# Fitting an antibody Fv to an acyl carrier protein

A glutamine on a short helical stretch of the target, a Streptomyces acyl carrier protein, sits where the VH and VL domains of this antibody meet. Its amide can both donate and accept hydrogen bonds, and side chains from each domain gather around it.

Target sequence: MSDTYDRLAQLLTAKFDVPAQAIGPEATLHDLGLDSLAVVELFVHVDQEWHIPVDEDEAEPEQTVHQVAAYVDACAVRQGPRTV

Starting Fv: VH: EVQLQESGPSLVKPSQTLSLTCSVTGDSVTSGFWSWIRKFPGNKLEYMGYIFPSGRTVYHPSLKSRISITRDTSKNQYYLQLNSVTTEDTATYYCASLNYDVWGAGTTVTVSS VL: DIVLTQSPATLSVTPGDSVSLSCRASQSVSSFLHWYQQKSHESPRLLIKYATELVSGIPSRFSGSGSGTDFTLSINSVETEDFGMYFCQQVREQLSTFGGGTKLEIK

A model of the two together, with the target as the first chain:
Amino acid sequence: MSDTYDRLAQLLTAKFDVPAQAIGPEATLHDLGLDSLAVVELFVHVDQEWHIPVDEDEAEPEQTVHQVAAYVDACAVRQGPRTV
Amino acid sequence: EVQLQESGPSLVKPSQTLSLTCSVTGDSVTSGFWSWIRKFPGNKLEYMGYIFPSGRTVYHPSLKSRISITRDTSKNQYYLQLNSVTTEDTATYYCASLNYDVWGAGTTVTVSS
Amino acid sequence: DIVLTQSPATLSVTPGDSVSLSCRASQSVSSFLHWYQQKSHESPRLLIKYATELVSGIPSRFSGSGSGTDFTLSINSVETEDFGMYFCQQVREQLSTFGGGTKLEIK
């Protein structure tokens, strides 16, 4: 498992009351009980707390935790100045 | 307050199906993660499986061919069915929530001729 | 499968003693480990979740420490009500496993 996957698992358990045991790489955010609003909030947390520029419009409950981790890693690699 | 209570037979014959019920109060059975755990003679605990809010299930690989966990929203209950039992399935069976850290009192099931 | 090895198997103490119970995992479980108490004829009772987080309503004499593969449950000044079985549970994987338990008994 990647470090990002483990960070997501910790975030889900700490802020979204998801029991850690339920989290697996093939579990979707919907499986874990997150609706569309909660998934957007997850992405907001990643952006604000981890300073990784994820796009909230890419947040979908059908994503697996593994897919979200891969997306976050891709966003973290993407670097360059942003317009303020 | 979330509370869990097991019910079902205390004696089952080999080759039969063990059927247990967990009654949930204080939350909807569709809102939580609901599990079955058993304790064998000799104090060994085994996680049998659980059901997600979505309805997806996770089962212990050794039980996968004969276990079923289901739920009934109208009764606010979830169920364990364990097919083709042997004497090695003799245990105390607990229902438990993953997200509320609540266990039922347990029900002892003996599998014997 | 992640194997959890608890030691010692039995720990005999006098009320007022302070004790530590060990749980070792066969591979890293990060902080995803729970501690339970089970007294005779009762269901397990969660004491510590996620290695260090004391569950609401559990006396502060209980504490947990460790991460990765080595975990400790500490009881400061054991009381008579604390005697019983103690189990660790890893929750790193969807198929959770338990340790074999430590029996805490009166000397």
């Amino acid at each position: 498992m990647s470090d990002t996957y483990d960070r997501l698992a910790q975030l889900l358990t700490a802020k979204f009351d998801v029991p850690a045991q339920a989290i697996g790489p093939e579990a979707t955010l919907h499986d874990l009980g997150l609706d569309s609003l909660a998934v957007v909030e997850l992405f907001v947390h990643v952006d604000q707390e981890w300073h990784i520029p994820v796009d909230e419009d890419e947040a979908e409950p059908e994503q697996t935790v593994h897919q979200v981790a891969a997306y976050v890693d891709a966003c973290a690699v993407r670097q360059g100045p942003r317009t303020v | 307050e979330v509370q869990l209570q097991e019910s079902g037979p205390s004696l089952v014959k080999p080759s039969q199906t063990l059927s247990l019920t967990c009654s949930v109060t204080g939350d909807s059975v569709t809102s939580g993660f609901w599990s079955w755990i058993r304790k064998f003679p000799g104090n060994k605990l085994e996680y049998m499986g659980y059901i997600f809010p979505s309805g997806r299930t996770v089962y212990h690989p050794s039980l996968k061919s004969r276990i079923s966990i289901t739920r009934d929203t109208s009764k606010n209950q979830y169920y364990l069915q364990l097919n083709s039992v042997t004497t090695e399935d003799t245990a105390t069976y607990y229902c438990a929530s993953l997200n509320y850290d609540v266990w039922g009192a347990g029900t002892t099931v003996t599998v014997s001729s | 499968d992640i194997v959890l090895t608890q030691s010692p198997a039995t720990l005999s103490v006098t009320p007022g003693d302070s004790v530590s119970l060990s749980c070792r995992a066969s591979q890293s479980v990060s902080s995803f480990l729970h501690w339970y108490q089970q007294k005779s004829h009762e269901s397990p009772r969660l004491l510590i979740k996620y290695a260090t987080e004391l569950v609401s309503g559990i006396p502060s004499r209980f504490s947990g420490s460790g991460s990765g593969t080595d975990f400790t449950l500490s009881i400061n000044s054991v009381e008579t009500e604390d005697f019983g079985m103690y189990f660790c549970q890893q929750v790193r994987e969807q198929l959770s496993t338990f340790g074999g338990g430590t029996k805490l008994e009166i000397k």

Numbering is sequential along each chain, with no antibody convention applied. Binder residues carry a VH or VL label; unlabelled residues, including that glutamine, Q21, belong to the target. All structures and effects on binding are computed predictions, not measurements. Each candidate is compared with its parent sequence, the best design up to that point.

## Candidate 1: VL V91->Y

VL V91, in CDR-L3, rests against Q21, and their backbones share a hydrogen bond. Upon substitution with tyrosine, the complex is predicted to form less readily.

The ring touches A20 and Q21, but the backbone bond disappears, as does the bond from VL Y50 to the A20 backbone. The extra bulk probably shifts the fit.

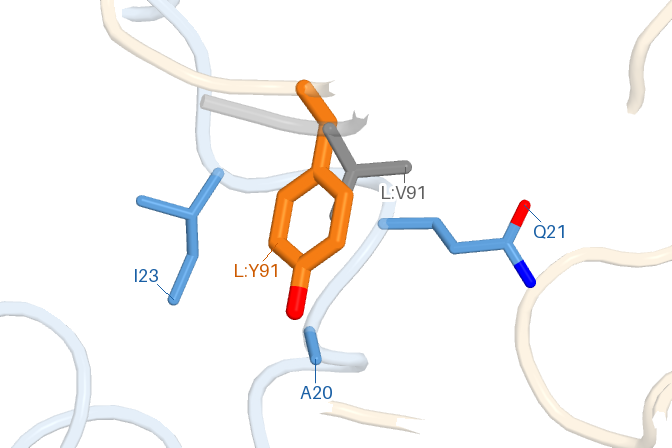
VL V91->Y near target A20, Q21 and I23, with the old binder laid onto the new pose, the old side chain gray, the new one orange and target residues blue. Each close-up shows one of several predicted models, with close polar atoms joined by dashes; the description keeps to bonds found in a majority of the models.

## Candidate 2: VL V91->T

Threonine keeps the branched shape of the valine beside Q21 while exchanging a methyl for a hydroxyl. In the model, this substitution appears to impair binding.

Contact with Q21 survives, but the hydrogen bonds that tyrosine loses are lost again, along with the VL Q94 backbone bond to Q21. The position seems to prefer a side chain that is both small and nonpolar, and valine stays.

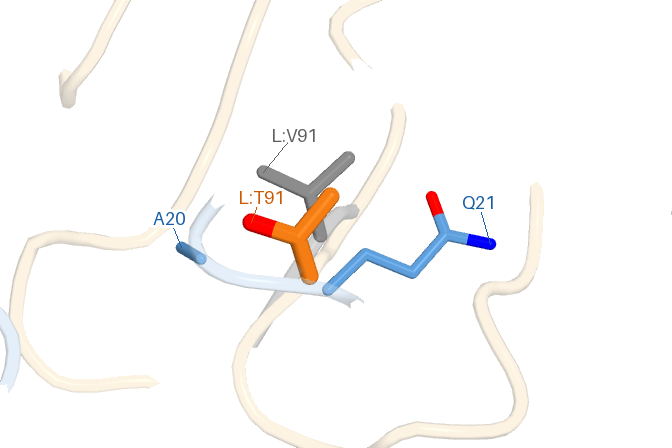
VL V91->T beside target A20 and Q21.

## Candidate 3: VH F33->E

VH F33, in CDR-H1, covers P19, A22 and L32. Put simply, glutamate is expected to make this binder hold the target far less tightly.

It retains P19 and bonds to the A20 backbone, but leaves A22 and L32. A carboxylate is costly to remove from water, which probably makes it a poor cover for this hydrophobic patch.

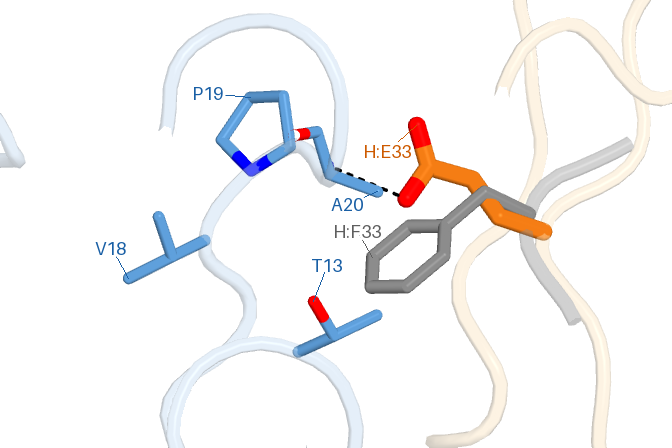
VH F33->E with target T13, V18, P19 and A20, the old binder laid onto the new pose.

## Candidate 4: VH F52->M

The ring of VH F52, in CDR-H2, lies against A22 and D31. With methionine in its place, predicted binding is preserved.

Methionine touches only D31. Elsewhere, VH L98 reaches A22 and VH Y100 engages Q21, while VL Q94 loses its packing against A22 and I23. These shifts may cancel, and the parent sequence is unchanged.

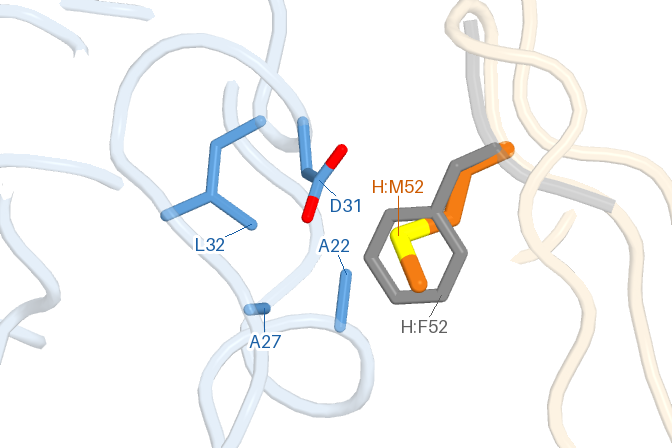
VH F52->M among target A22, A27, D31 and L32.

## Candidate 5: VH F52->L

Leucine offers a branched aliphatic replacement for the same ring against A22 and D31. As long as it is included, the binder is predicted to outbind the parent sequence, and the substitution is carried forward.

Leucine also touches only D31 and brings the same gains at VH L98 and VH Y100, but VL Q94 now keeps I23. That retained contact, or leucine's lower flexibility, may explain its advantage over methionine.

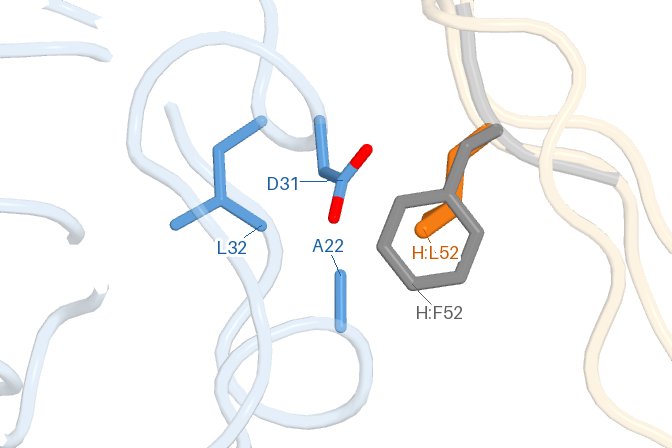
VH F52->L beside target A22, D31 and L32.

## Candidate 6: VH Y100->L

In the new parent sequence, VH Y100 of CDR-H3 leans on Q21 and hydrogen-bonds to it. Upon substitution with leucine, the modelled complex forms less readily.

Leucine makes no lasting contact with the target, presumably because it lacks tyrosine's reach and hydroxyl.

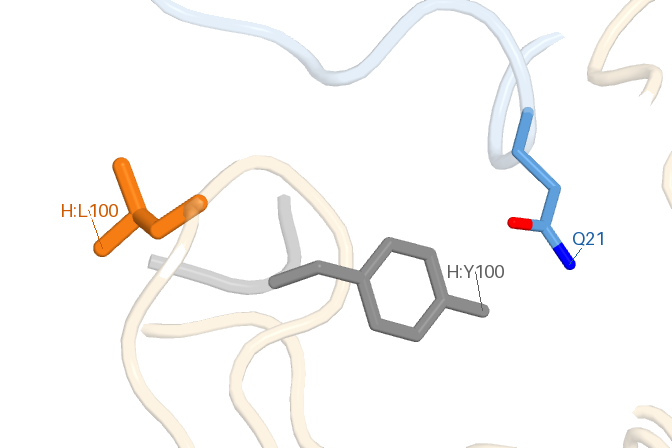
VH Y100->L near target Q21.

## Candidate 7: VH Y50->F

VH Y50, in CDR-H2, contacts Q21 and A22 and bonds to the Q21 backbone. Removing its hydroxyl appears to improve computed binding, so phenylalanine joins the parent sequence.

The ring keeps its packing without the bond, while VH L52 and VL Q94 settle against A22. A buried hydrogen bond does not always repay the loss of water, and closer packing may be worth more here.

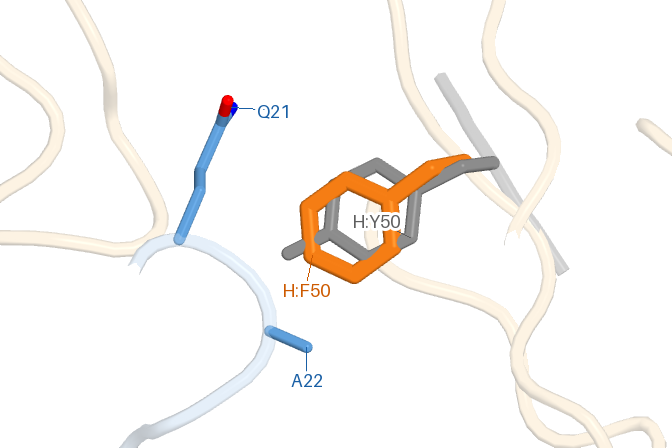
VH Y50->F beside target Q21 and A22.

## Candidate 8: VH P53->R

VH P53, also in CDR-H2, sits against L32 and G33. Put simply, arginine is predicted to leave the binder sticking about as before, and it is not adopted.

Unlike proline, arginine has a backbone NH, and a backbone hydrogen bond to D31 appears. However, the L32 contact goes and VH F50 parts from Q21, plausibly offsetting the gain.

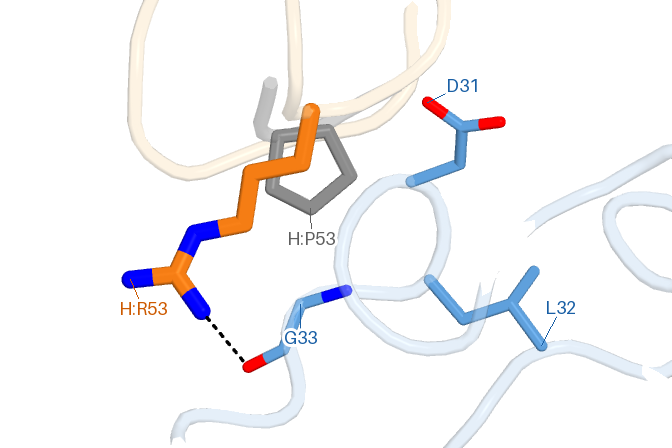
VH P53->R with target D31, L32 and G33.

## Candidate 9: VL S30->N

VL S30, in CDR-L1, only grazes D6 and Q10. With asparagine, modelled binding is essentially unchanged, and serine stays.

Asparagine forms a hydrogen bond to D6. At the rim of the interface, competition from water probably leaves such a bond little value.

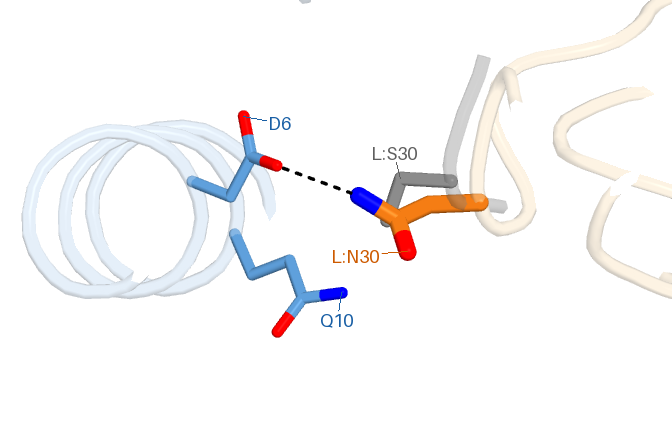
VL S30->N near target D6 and Q10.

## Candidate 10: VH P53->I and VL F32->L

VH P53 touches L32 and G33, while VL F32, in CDR-L1, spans D6, A9, Q10 and A20. With both substitutions included, the binder is expected to outperform the parent sequence, and both are carried forward.

Isoleucine makes the backbone bond to D31 and, unlike arginine, keeps L32 as well as G33. VL L32 merely brushes A20. VH Y47 and VL S96 gain hydrogen bonds to Q21, although some CDR-H2 packing is lost. The new bonds may explain the result, but neither substitution can be credited alone.

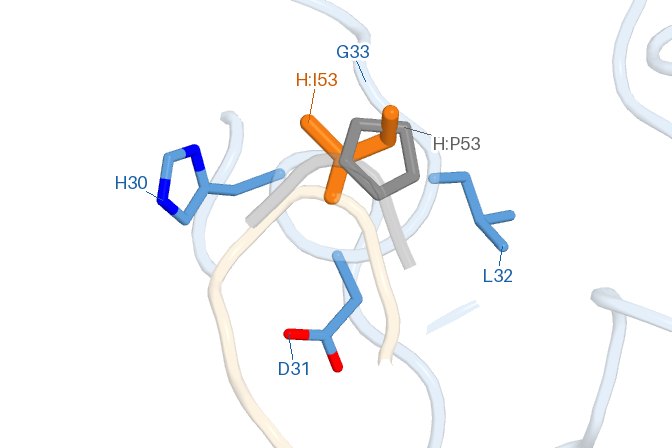
VH P53->I with target H30, D31, L32 and G33.

## Candidate 11: VH F33->W

VH F33 still covers P19, A22 and L32. Upon enlargement to tryptophan, the complex is predicted to assemble less readily.

The indole covers the same patch and bonds to the D31 backbone, but VH I53 loses its own bond there and its contact with L32. At Q21, a bond from VH Y100 replaces that from VL Q89. The larger ring probably crowds its neighbours.

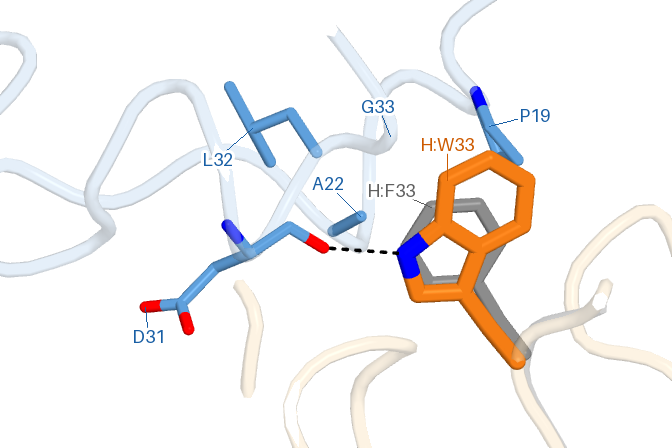
VH F33->W among target P19, A22, D31, L32 and G33.

## Candidate 12: VL Q94->I

VL Q94, in CDR-L3, lies along A22, I23 and G24, bonds to the A22 backbone, and uses its own backbone to bond to Q21. Isoleucine appears to impair predicted binding severely.

It only skims these residues and makes none of the bonds. A shorter, branched hydrocarbon seems unable to replace glutamine's reach and polar tip.

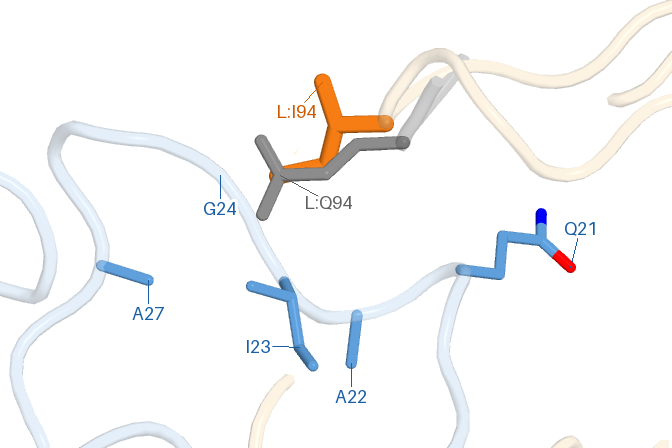
VL Q94->I near target Q21, A22, I23, G24 and A27.

## Candidate 13: VH L52->I and VL R92->S

VH L52 touches D31, and VL R92, in CDR-L3, forms a salt bridge with D6. Put simply, the pair makes the modelled binder stick much less tightly.

Isoleucine still meets D31, but serine has no stable contact. VH I53 also loses its D31 bond and L32 contact, and VH R56 its bond to the E26 backbone. The missing salt bridge, a disturbed CDR-H2 or both could be responsible.

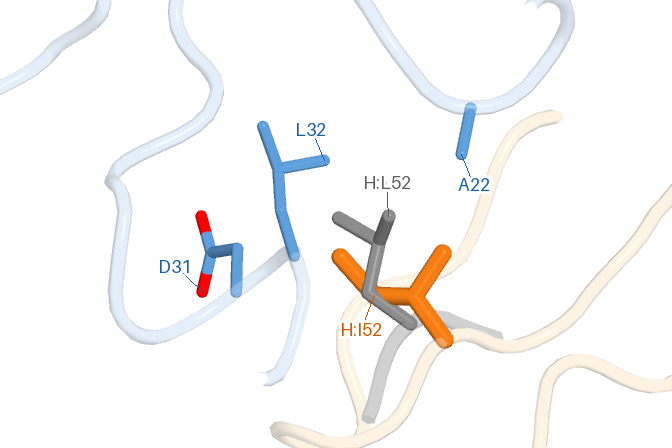
VH L52->I beside target A22, D31 and L32.

## Candidate 14: VH S54->G and VL S96->A

VH S54, in CDR-H2, touches and hydrogen-bonds to D31; VL S96, in CDR-L3, does likewise with Q21. Under these substitutions, computed binding is preserved, and the parent sequence keeps its serines.

Glycine bonds to D31 backbone to backbone, and alanine still touches Q21. Several hydrogen bonds to Q21 vanish, but renewed packing by VH L52 and VH R56 may compensate.

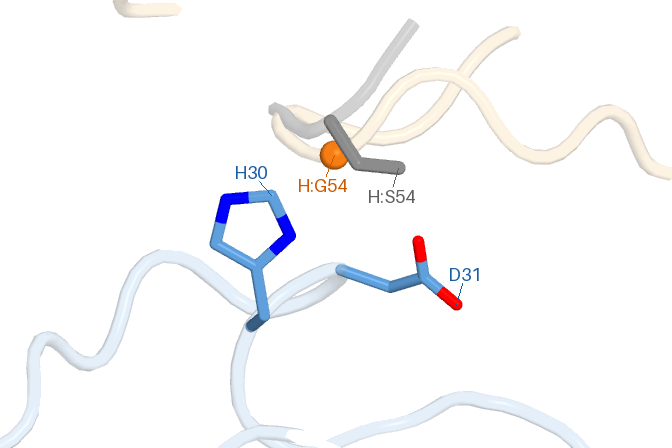
VH S54->G near target H30 and D31.

## Candidate 15: VH R56->L and VL S96->Y

VH R56, in CDR-H2, forms a salt bridge with D31 and bonds to the E26 backbone, while VL S96 bonds to Q21. As long as both substitutions are present, the binder is predicted to fall far short of the parent sequence.

Leucine touches D31 but cannot pair with its charge. Tyrosine finds no lasting contact, and VH Y47 and VL Q94 lose their bonds to Q21. Lost charge pairing and crowding near Q21 are both plausible causes.

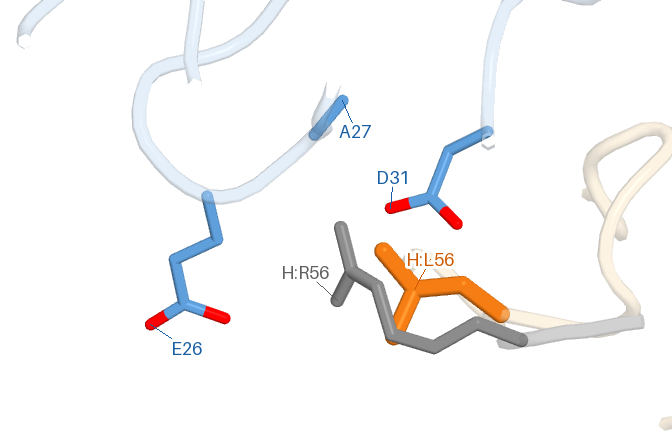
VH R56->L with target E26, A27 and D31.

## The resulting Fv

Candidate 10 is the best design overall. It carries VH Y50->F, VH F52->L, VH P53->I and VL F32->L, and is predicted to bind far better than the starting Fv, with a confidently modelled interface.

Final Fv: VH: EVQLQESGPSLVKPSQTLSLTCSVTGDSVTSGFWSWIRKFPGNKLEYMGFILISGRTVYHPSLKSRISITRDTSKNQYYLQLNSVTTEDTATYYCASLNYDVWGAGTTVTVSS VL: DIVLTQSPATLSVTPGDSVSLSCRASQSVSSLLHWYQQKSHESPRLLIKYATELVSGIPSRFSGSGSGTDFTLSINSVETEDFGMYFCQQVREQLSTFGGGTKLEIK

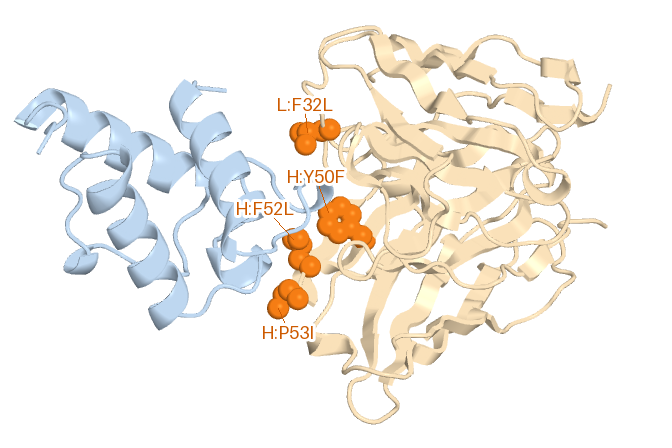
The whole final complex, with the target pale blue, the binder pale orange and side chains that differ from the start as orange spheres.

## What this target wants from a binder

The predictions favor a snug enclosure for Q21, with hydrogen bonds from VH Y47, VL Q89 and VL S96 and a small nonpolar side chain at VL 91. Some of those bonds seem dispensable, whereas glutamine at VL 94, running along Q21 to G24, appears central. Tyrosine is preferred to leucine at VH 100, although its Q21 contact is absent from the final model.

The P19, A22 and L32 patch is best served by phenylalanine at VH 33. In CDR-H2, the models favor phenylalanine at VH 50, leucine at VH 52 and, in combination with VL L32, isoleucine at VH 53. Arginines at VL 92 and VH 56 pair with D6 and D31 and look worth keeping, though neither is replaced on its own.

The predictions discourage acidic or oversized side chains at VH 33, added bulk or polarity at VL 91, and possibly a large ring at VL 96. An extra hydrogen bond seems to offer little when it lies at the rim or displaces existing packing.